# Changing a minibinder against a HigB family toxin

The target was a type II toxin-antitoxin system HigB family toxin from Rhodospirillales.

Target sequence: MRLLGTGVLTALIEREEKNNIRQGEALRGALKTWRLIVRTSMWKKTTEVQAQFGTADHVGNNRMVFNVCGNKYRLVVLFNYIVPVARVRFAGTHSEYDKIDAKTI

Starting binder: DDEEEMDEEEELEEKVWEKNEKEFEAFTKEYKRLLKENAKKGKAKEIYKKAKQAFQEMFNKALAEEAQQ

Predicted structure:
């Protein structure tokens, strides 16, 4: 799929690397793999995404939530299966995710 | 190297999505509504094909307009 909105991933990685270089490097590696899978996949529906990412959940308004580095980080991704395209709307810690409205971000 | 560079095409597409996000979301909602209304009549493939074509035309028009700026 075409992948857009990756600037929030870069910002999270850089912030986390400043806080803890080993955790930030783990996040960078995990997001590199996640981006590759998304860019090389042609998903047509939510269940195909979940087959690839078993912990991904649909949260409404074409948005899915992904877990990265176990439960430490969450991504909210807006999908359009017609184009197709995936747009990252949010990337942050679990506690930061609890403060946003995943259905509307 | 942790350097992340977006090429000019990717940056242009990001701008198109940001400027037209509500319109693209409204299109997607209309497509889902049509699928629900026609779910059992064997029309799903036809609706998908028409929606894909219409969206690609809308997106390509917006992309061309953005490229002229």
């Amino acid at each position: 799929m075409r992948l857009l909105g990756t600037g929030v991933l870069t910002a999270l990685i850089e912030r986390e690397e400043k806080n803890n270089i080993r955790q930030g490097e783990a996040l960078r590696g995990a997001l590199k793999t996640w981006r590759l899978i998304v860019r090389t996949s042609m998903w047509k529906k939510t269940t195909e995404v979940q087959a690839q990412f078993g912990t991904a959940d649909h949260v409404g308004n074409n948005r899915m939530v992904f877990n990265v580095c176990g439960n430490k980080y969450r991504l909210v991704v807006l999908f359009n299966y017609i184009v197709p395209v995936a747009r990252v709307r949010f990337a942050g810690t679990h506690s930061e995710y609890d403060k946003i409205d995943a259905k509307t971000i | 190297d942790d350097e992340e560079e977006m090429d000019e095409e990717e940056e242009l597409e990001e701008k198109v999505w940001e400027k037209n996000e509500k319109e693209f979301e409204a299109f997607t909602k209309e497509y889902k509504r049509l699928l629900k209304e026609n779910a059992k009549k064997g029309k799903a493939k036809e609706i998908y094909k028409k929606a894909k074509q219409a969206f690609q035309e809308m997106f390509n028009k917006a992309l061309a307009e953005e490229a002229q700026q």

All structures here were computed, and every statement about binding is a prediction from a modeled interface, not a measurement.

## 1. Tyr31Phe

The starting binder was the first template, the design each variant had to beat. It could not be placed reliably on the target, so the contacts of its Tyr31, in helix 1, were unknown. Tyr31Phe was thought to leave it about as able to bind. Removing the hydroxyl did not settle its placement, and the template stayed.

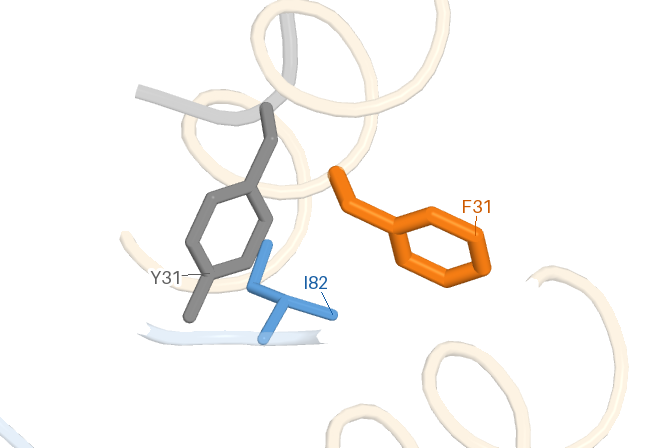
Tyr31Phe near target Ile82, with the old side chain gray, the new one orange and target residues blue. The close-ups each come from a single predicted structure, whose polar contacts are dashed; the text follows the consensus of the predictions, so the two can differ.

## 2. Glu21Val and Lys52His

These changes replaced a charged residue in each helix, neither with known contacts. This form was predicted to grip the target less tightly and was dropped. Its placement was also uncertain, leaving the decline unexplained.

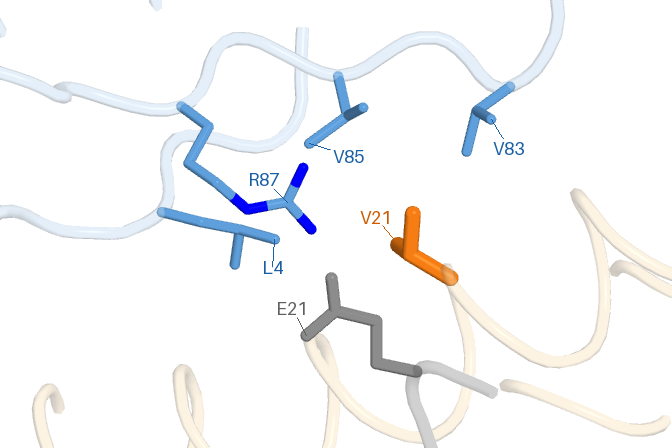
Glu21Val with target Leu4, Val83, Val85 and Arg87, the old binder laid onto the new pose.

## 3. Asp2Gln and Met6Arg

Both changes made the start of helix 1, which had no established contacts, more positive. Per the model, binding moved neither up nor down appreciably. No dependable pose emerged, and the template was retained.

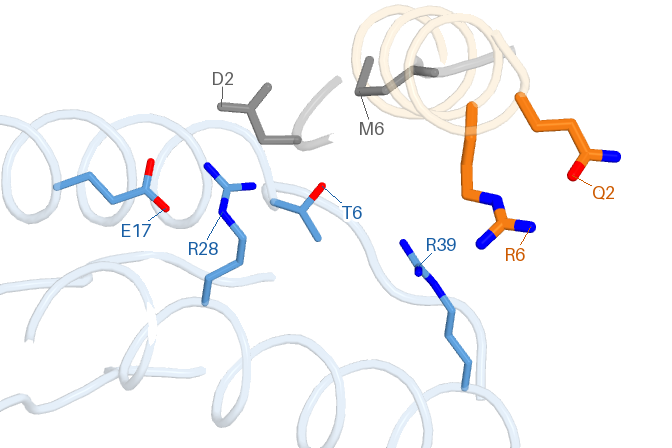
Met6Arg and Asp2Gln with target Thr6, Glu17, Arg28 and Arg39.

## 4. Tyr48Arg

Binder Tyr48, in helix 2, likewise had no known partners. The Tyr48Arg variant was thought to be better able to bind and became the template. The binder now had a credible pose, although Arg48 only grazed target Lys44, Tyr81 and Ile82, too lightly to explain the gain.

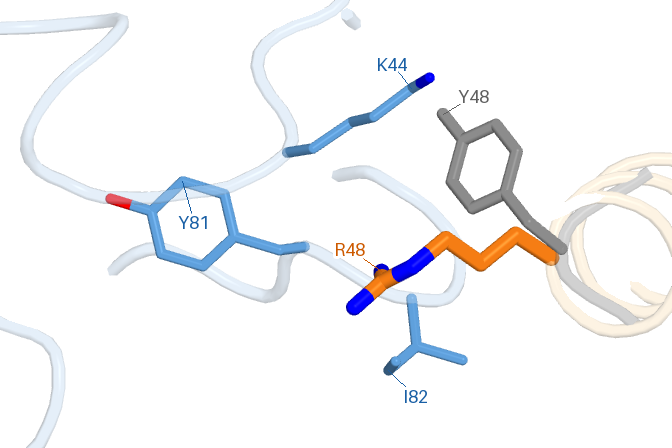
Tyr48Arg with target Lys44, Tyr81 and Ile82, the old binder laid onto the new pose.

## 5. Phe55Tyr

Binder Phe55, in helix 2, rested against target Val83. The tyrosine form was predicted to grip far less tightly and was discarded. The pose became unreliable, perhaps because this nonpolar contact offered the added hydroxyl no hydrogen-bonding partner.

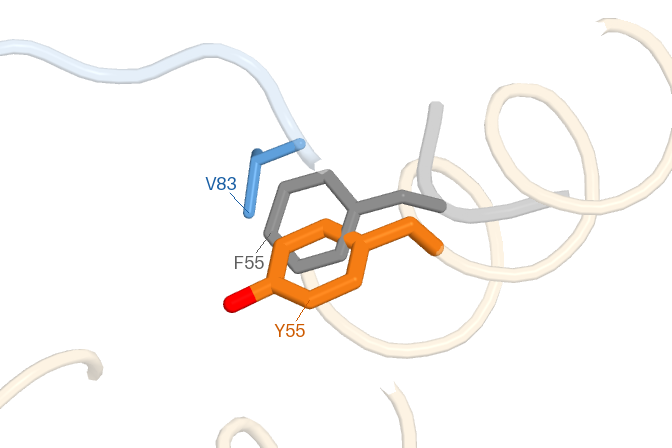
Phe55Tyr beside target Val83.

## 6. Trp17Tyr

In helix 1, binder Trp17 lay across the target's strand residues Leu4, Val85 and Arg87. Modeled binding after Trp17Tyr held roughly level, so the template kept tryptophan. Tyrosine covered the same residues, suggesting that either aromatic ring suited this surface.

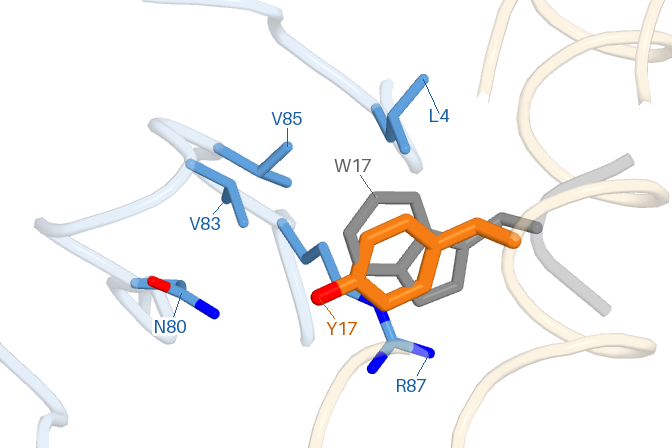
Trp17Tyr with target Leu4, Asn80, Val83, Val85 and Arg87.

## 7. Ala51Glu

Binder Ala51, in helix 2, just brushed target Ile82. Ala51Glu was thought to leave the binder much less able to bind and was not kept. No trustworthy pose remained. A larger, charged side chain probably fitted poorly beside the nonpolar isoleucine.

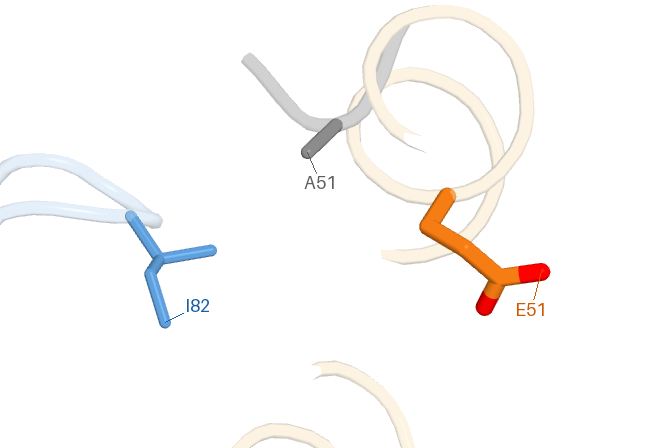
Ala51Glu beside target Ile82.

## 8. Glu10Gln and Thr28Val

Both positions lay in helix 1. Binder Glu10 formed a salt bridge with target Arg39, and both leaned on and hydrogen-bonded to target Thr6. Binder Thr28 hydrogen-bonded to target Asn80 and touched Ile82. The doubly changed form was predicted to grip less tightly, and the template stood.

Gln10 hydrogen-bonded to target Arg39 and the Leu3 backbone, while Val28 scarcely reached Asn80 and Val83. Binder Glu13 picked up a bridge to Arg39. Losing the charge at 10 or the hydroxyl at 28 could each have been costly.

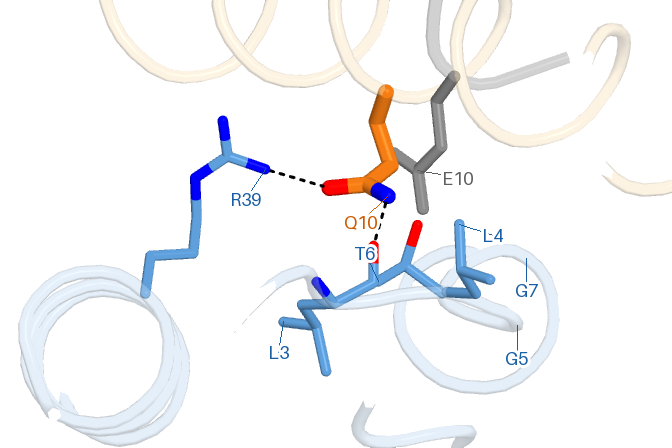
Glu10Gln with target Leu3, Leu4, Gly5, Thr6, Gly7 and Arg39.

## 9. Phe55Pro

This variant put proline in place of the binder ring that met target Val83. Per the model, binding moved downward, and Phe55 stayed. Proline still touched Val83, but binder Phe27 slid from that residue to Ile82. Proline's small surface and tendency to distort helices may have disturbed the fit.

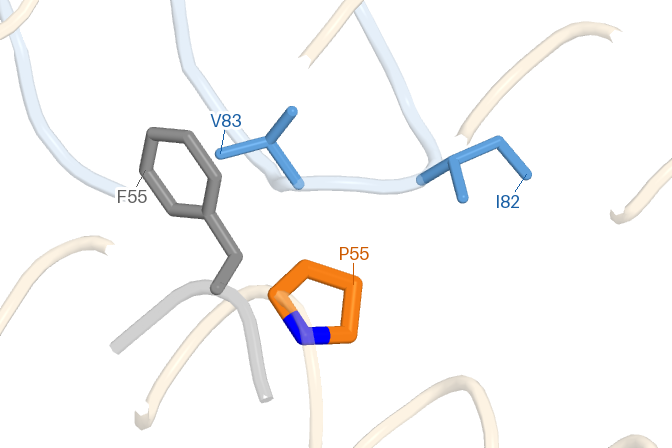
Phe55Pro with target Ile82 and Val83.

## 10. Ala51Phe

Here an aromatic ring replaced the binder methyl group at the edge of target Ile82. The variant was thought to be less able to bind and was set aside. The binder shifted, Phe51 found no lasting partner, and binder Phe27 left target Val83. Since glutamate also hurt, this position probably had little spare room.

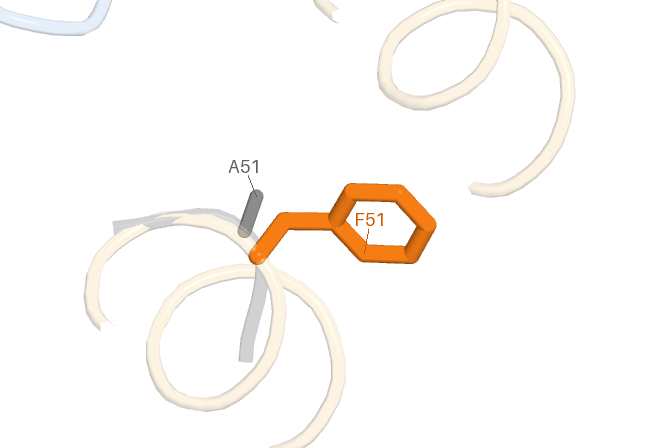
Ala51Phe, the old binder laid onto the new pose, with no target residue near enough to draw.

## 11. Glu10Ala and Glu13Met

Binder Glu10 engaged target Thr6 and Arg39, while Glu13, a helical turn away, paired with target Arg2 and touched Leu4. The form carrying both changes was expected to grip less tightly and was dropped. Its placement was uncertain. Removing acids that faced arginines was a plausible cause, though their separate effects were unknown.

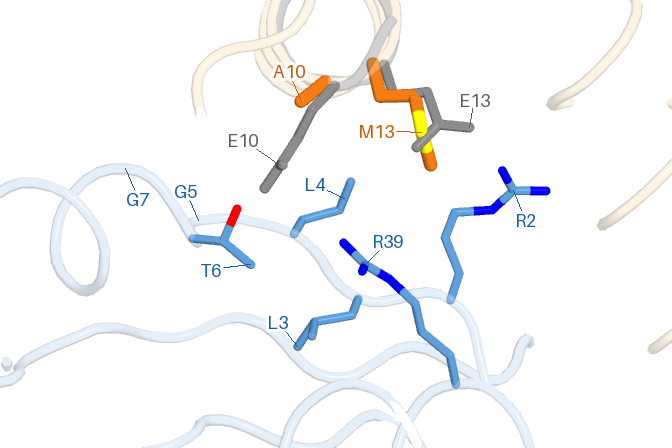
Glu10Ala and Glu13Met with target Arg2, Leu4, Thr6 and Arg39, the variant laid onto the earlier pose.

## 12. Thr28Ile and Lys49Ala

Binder Thr28 contacted target Asn80 and Ile82, whereas Lys49, in helix 2, had no consistent partner. Modeled binding moved upward, and both changes entered the template.

Ile28 nestled against target Asn80 and Val83, and Ala49 stayed clear of the target. Binder Asp2 and Glu3 gained salt bridges to target Lys32 and Arg28, respectively. Isoleucine may have filled space that the shorter valine had not, but neither change was tested alone.

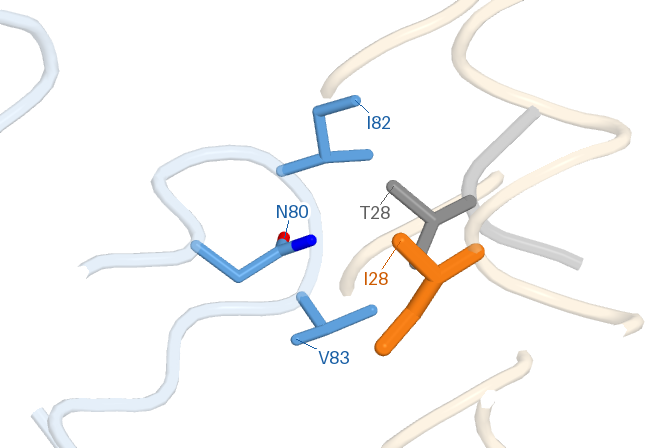
Thr28Ile with target Asn80, Ile82 and Val83.

## 13. Phe59Tyr

Binder Phe59, in helix 2, lay against target Arg2. Phe59Tyr was thought to leave the binder far less able to bind, so the template stood. Tyr59 held no stable contact, and the binder moved, pulling its Met6 off target Arg35 and Arg39. The original arrangement apparently could not accommodate the hydroxyl.

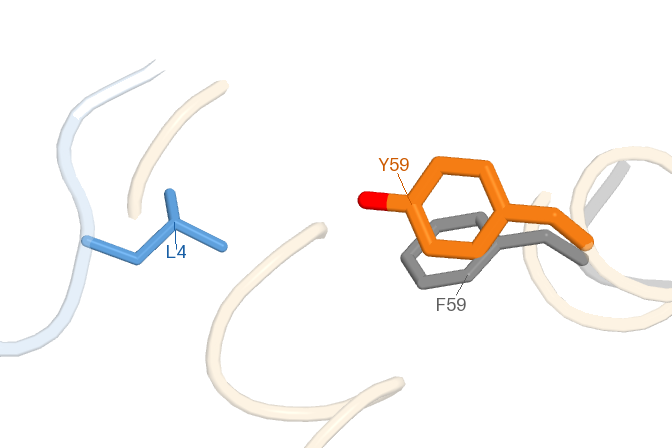
Phe59Tyr with target Leu4, the old binder laid onto the new pose.

## 14. Glu13Arg

This change reversed the charge of binder Glu13, the salt-bridge partner of target Arg2. The arginine form was predicted to grip much less tightly and was discarded. It lacked a reliable pose, probably because attraction to Arg2 had become repulsion.

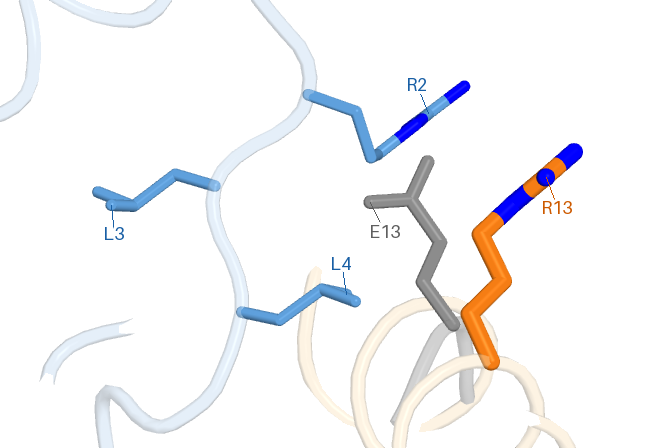
Glu13Arg with target Arg2, Leu3 and Leu4.

## 15. Met6Ser

Binder Met6 lay along Arg35 and Arg39 on a target helix. Per the model, binding after Met6Ser fell steeply, and methionine stayed. Serine only skimmed Arg39, and binder Asp2 and Glu9 lost their bridges to target Lys32 and Arg39. A long side chain was probably needed to reach the arginines' hydrocarbon stems.

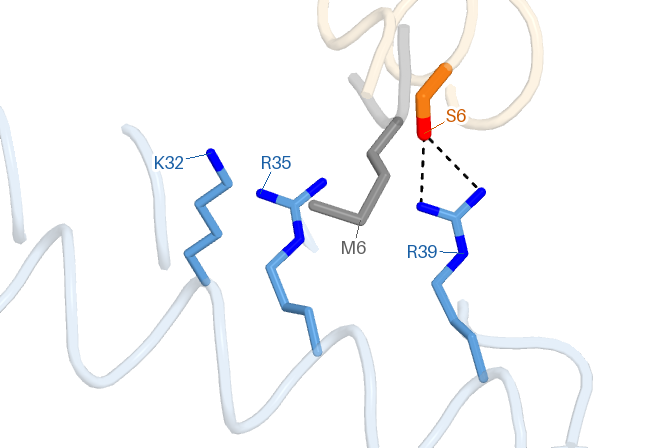
Met6Ser with target Lys32, Arg35 and Arg39.

## 16. Glu14Asp and Phe59Leu

In helix 1, binder Glu14 hydrogen-bonded to the backbone of target Gly5, while binder Phe59 leaned on target Arg2. This variant was thought to be far less able to bind and was not adopted.

The pose moved, leaving Asp14 faintly touching target Leu4 and Gly5, and Leu59 hardly reaching Arg2. Binder Asp2 and Glu3 also lost their salt bridges. Either the missing hydrogen bond or the missing ring could have been responsible.

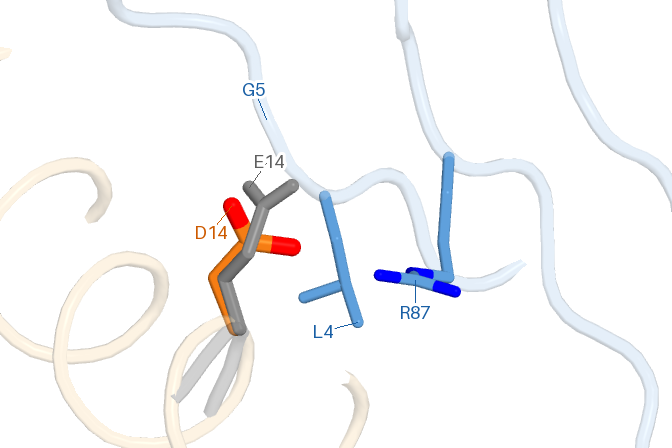
Glu14Asp with target Leu4, Gly5 and Arg87, the old binder laid onto the new pose.

## 17. Glu3Asn and Phe59Met

Binder Glu3, early in helix 1, paired with target Arg28, and binder Phe59 met target Arg2. This form was predicted to grip far less tightly and was dropped. It could not be placed with confidence. The lost charge may have mattered, but every variant lacking Phe59 had fared badly.

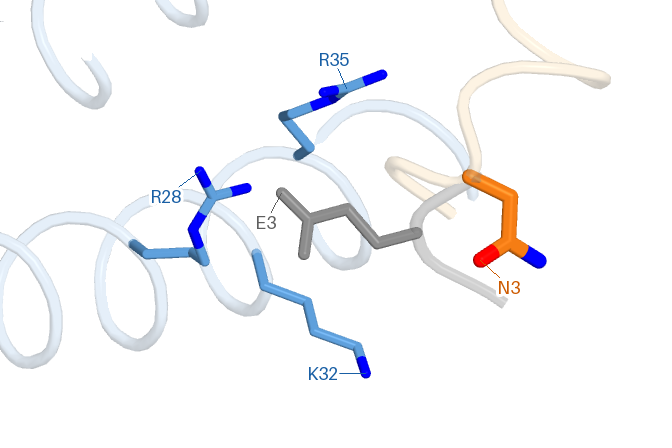
Glu3Asn with target Arg28, Lys32 and Arg35.

## 18. Lys52Ile

Binder Lys52, in helix 2, touched target Met42 and Pro84. Modeled binding after Lys52Ile barely moved, and the template kept lysine. Isoleucine retained only the Pro84 contact, while binder Glu14 replaced Glu21 and Glu25 as the partner of target Arg87. A hydrocarbon surface seemed sufficient at 52.

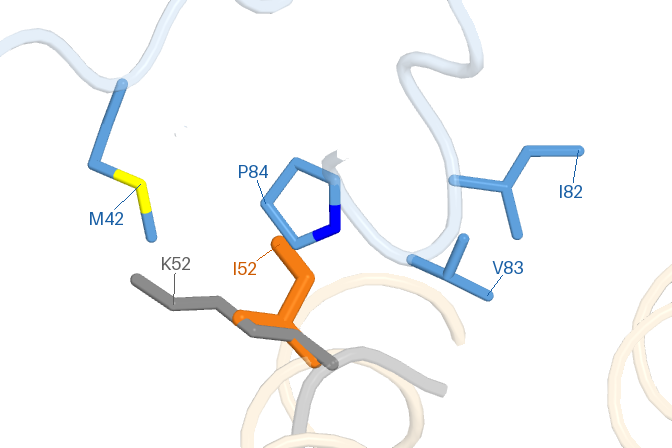
Lys52Ile with target Met42, Ile82, Val83 and Pro84.

## 19. Glu14Thr

A short, neutral side chain replaced the binder glutamate that hydrogen-bonded to the target Gly5 backbone. Glu14Thr was thought to leave the binder far better able to bind, and it became the template.

Thr14 preserved that hydrogen bond, while binder Met6 gained contact with target Leu36, and binder Glu10 with target Leu3. Threonine may have let helix 1 sit more snugly without confining a charge against the backbone.

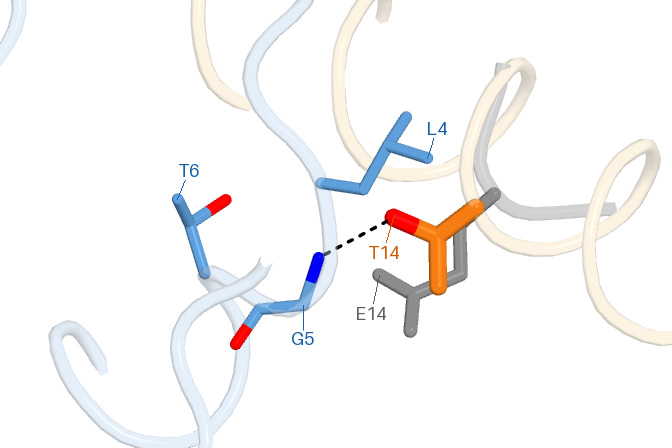
Glu14Thr with target Leu4, Gly5 and Thr6.

## What the predictions favored

The best design carried Glu14Thr, Thr28Ile, Tyr48Arg and Lys49Ala. It had a confidently modeled interface and was predicted to bind far better than the starting binder.

Final binder: DDEEEMDEEEELETKVWEKNEKEFEAFIKEYKRLLKENAKKGKAKEIRAKAKQAFQEMFNKALAEEAQQ

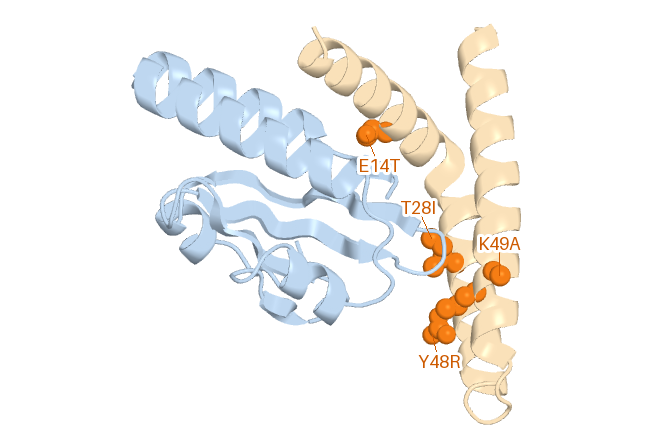
The final complex, with the target pale blue, the binder pale orange and side chains that differ from the start as orange spheres.

The predictions favored an acidic helix 1 facing the target's arginines. Binder Glu3 paired with Arg28, Asp7 and Glu10 with Arg35, Glu9 and Glu10 with Arg39, Glu13 with Arg2, and Glu21 and Glu25 with Arg87. Among these acids, binder position 6 suited a long side chain such as methionine, and 14 a compact, neutral hydrogen-bonding partner for the target Gly5 backbone.

Elsewhere the model preferred close packing: tryptophan or tyrosine at binder position 17 over target Leu4, Val85 and Arg87, and phenylalanine at 59 against Arg2. Around the target's Ile82–Pro84 loop, binder Phe27, Ile28 and Phe55 covered Val83, binder Lys32 and Leu35 met Ile82, and lysine or isoleucine at 52 met Pro84. Arg48 helped for reasons its contacts did not reveal.

The changes to avoid, by these predictions, were hydroxyls on the rings at binder positions 55 and 59, proline at 55, bulk or negative charge at 51, a short polar residue at 6, and a positive charge at 13.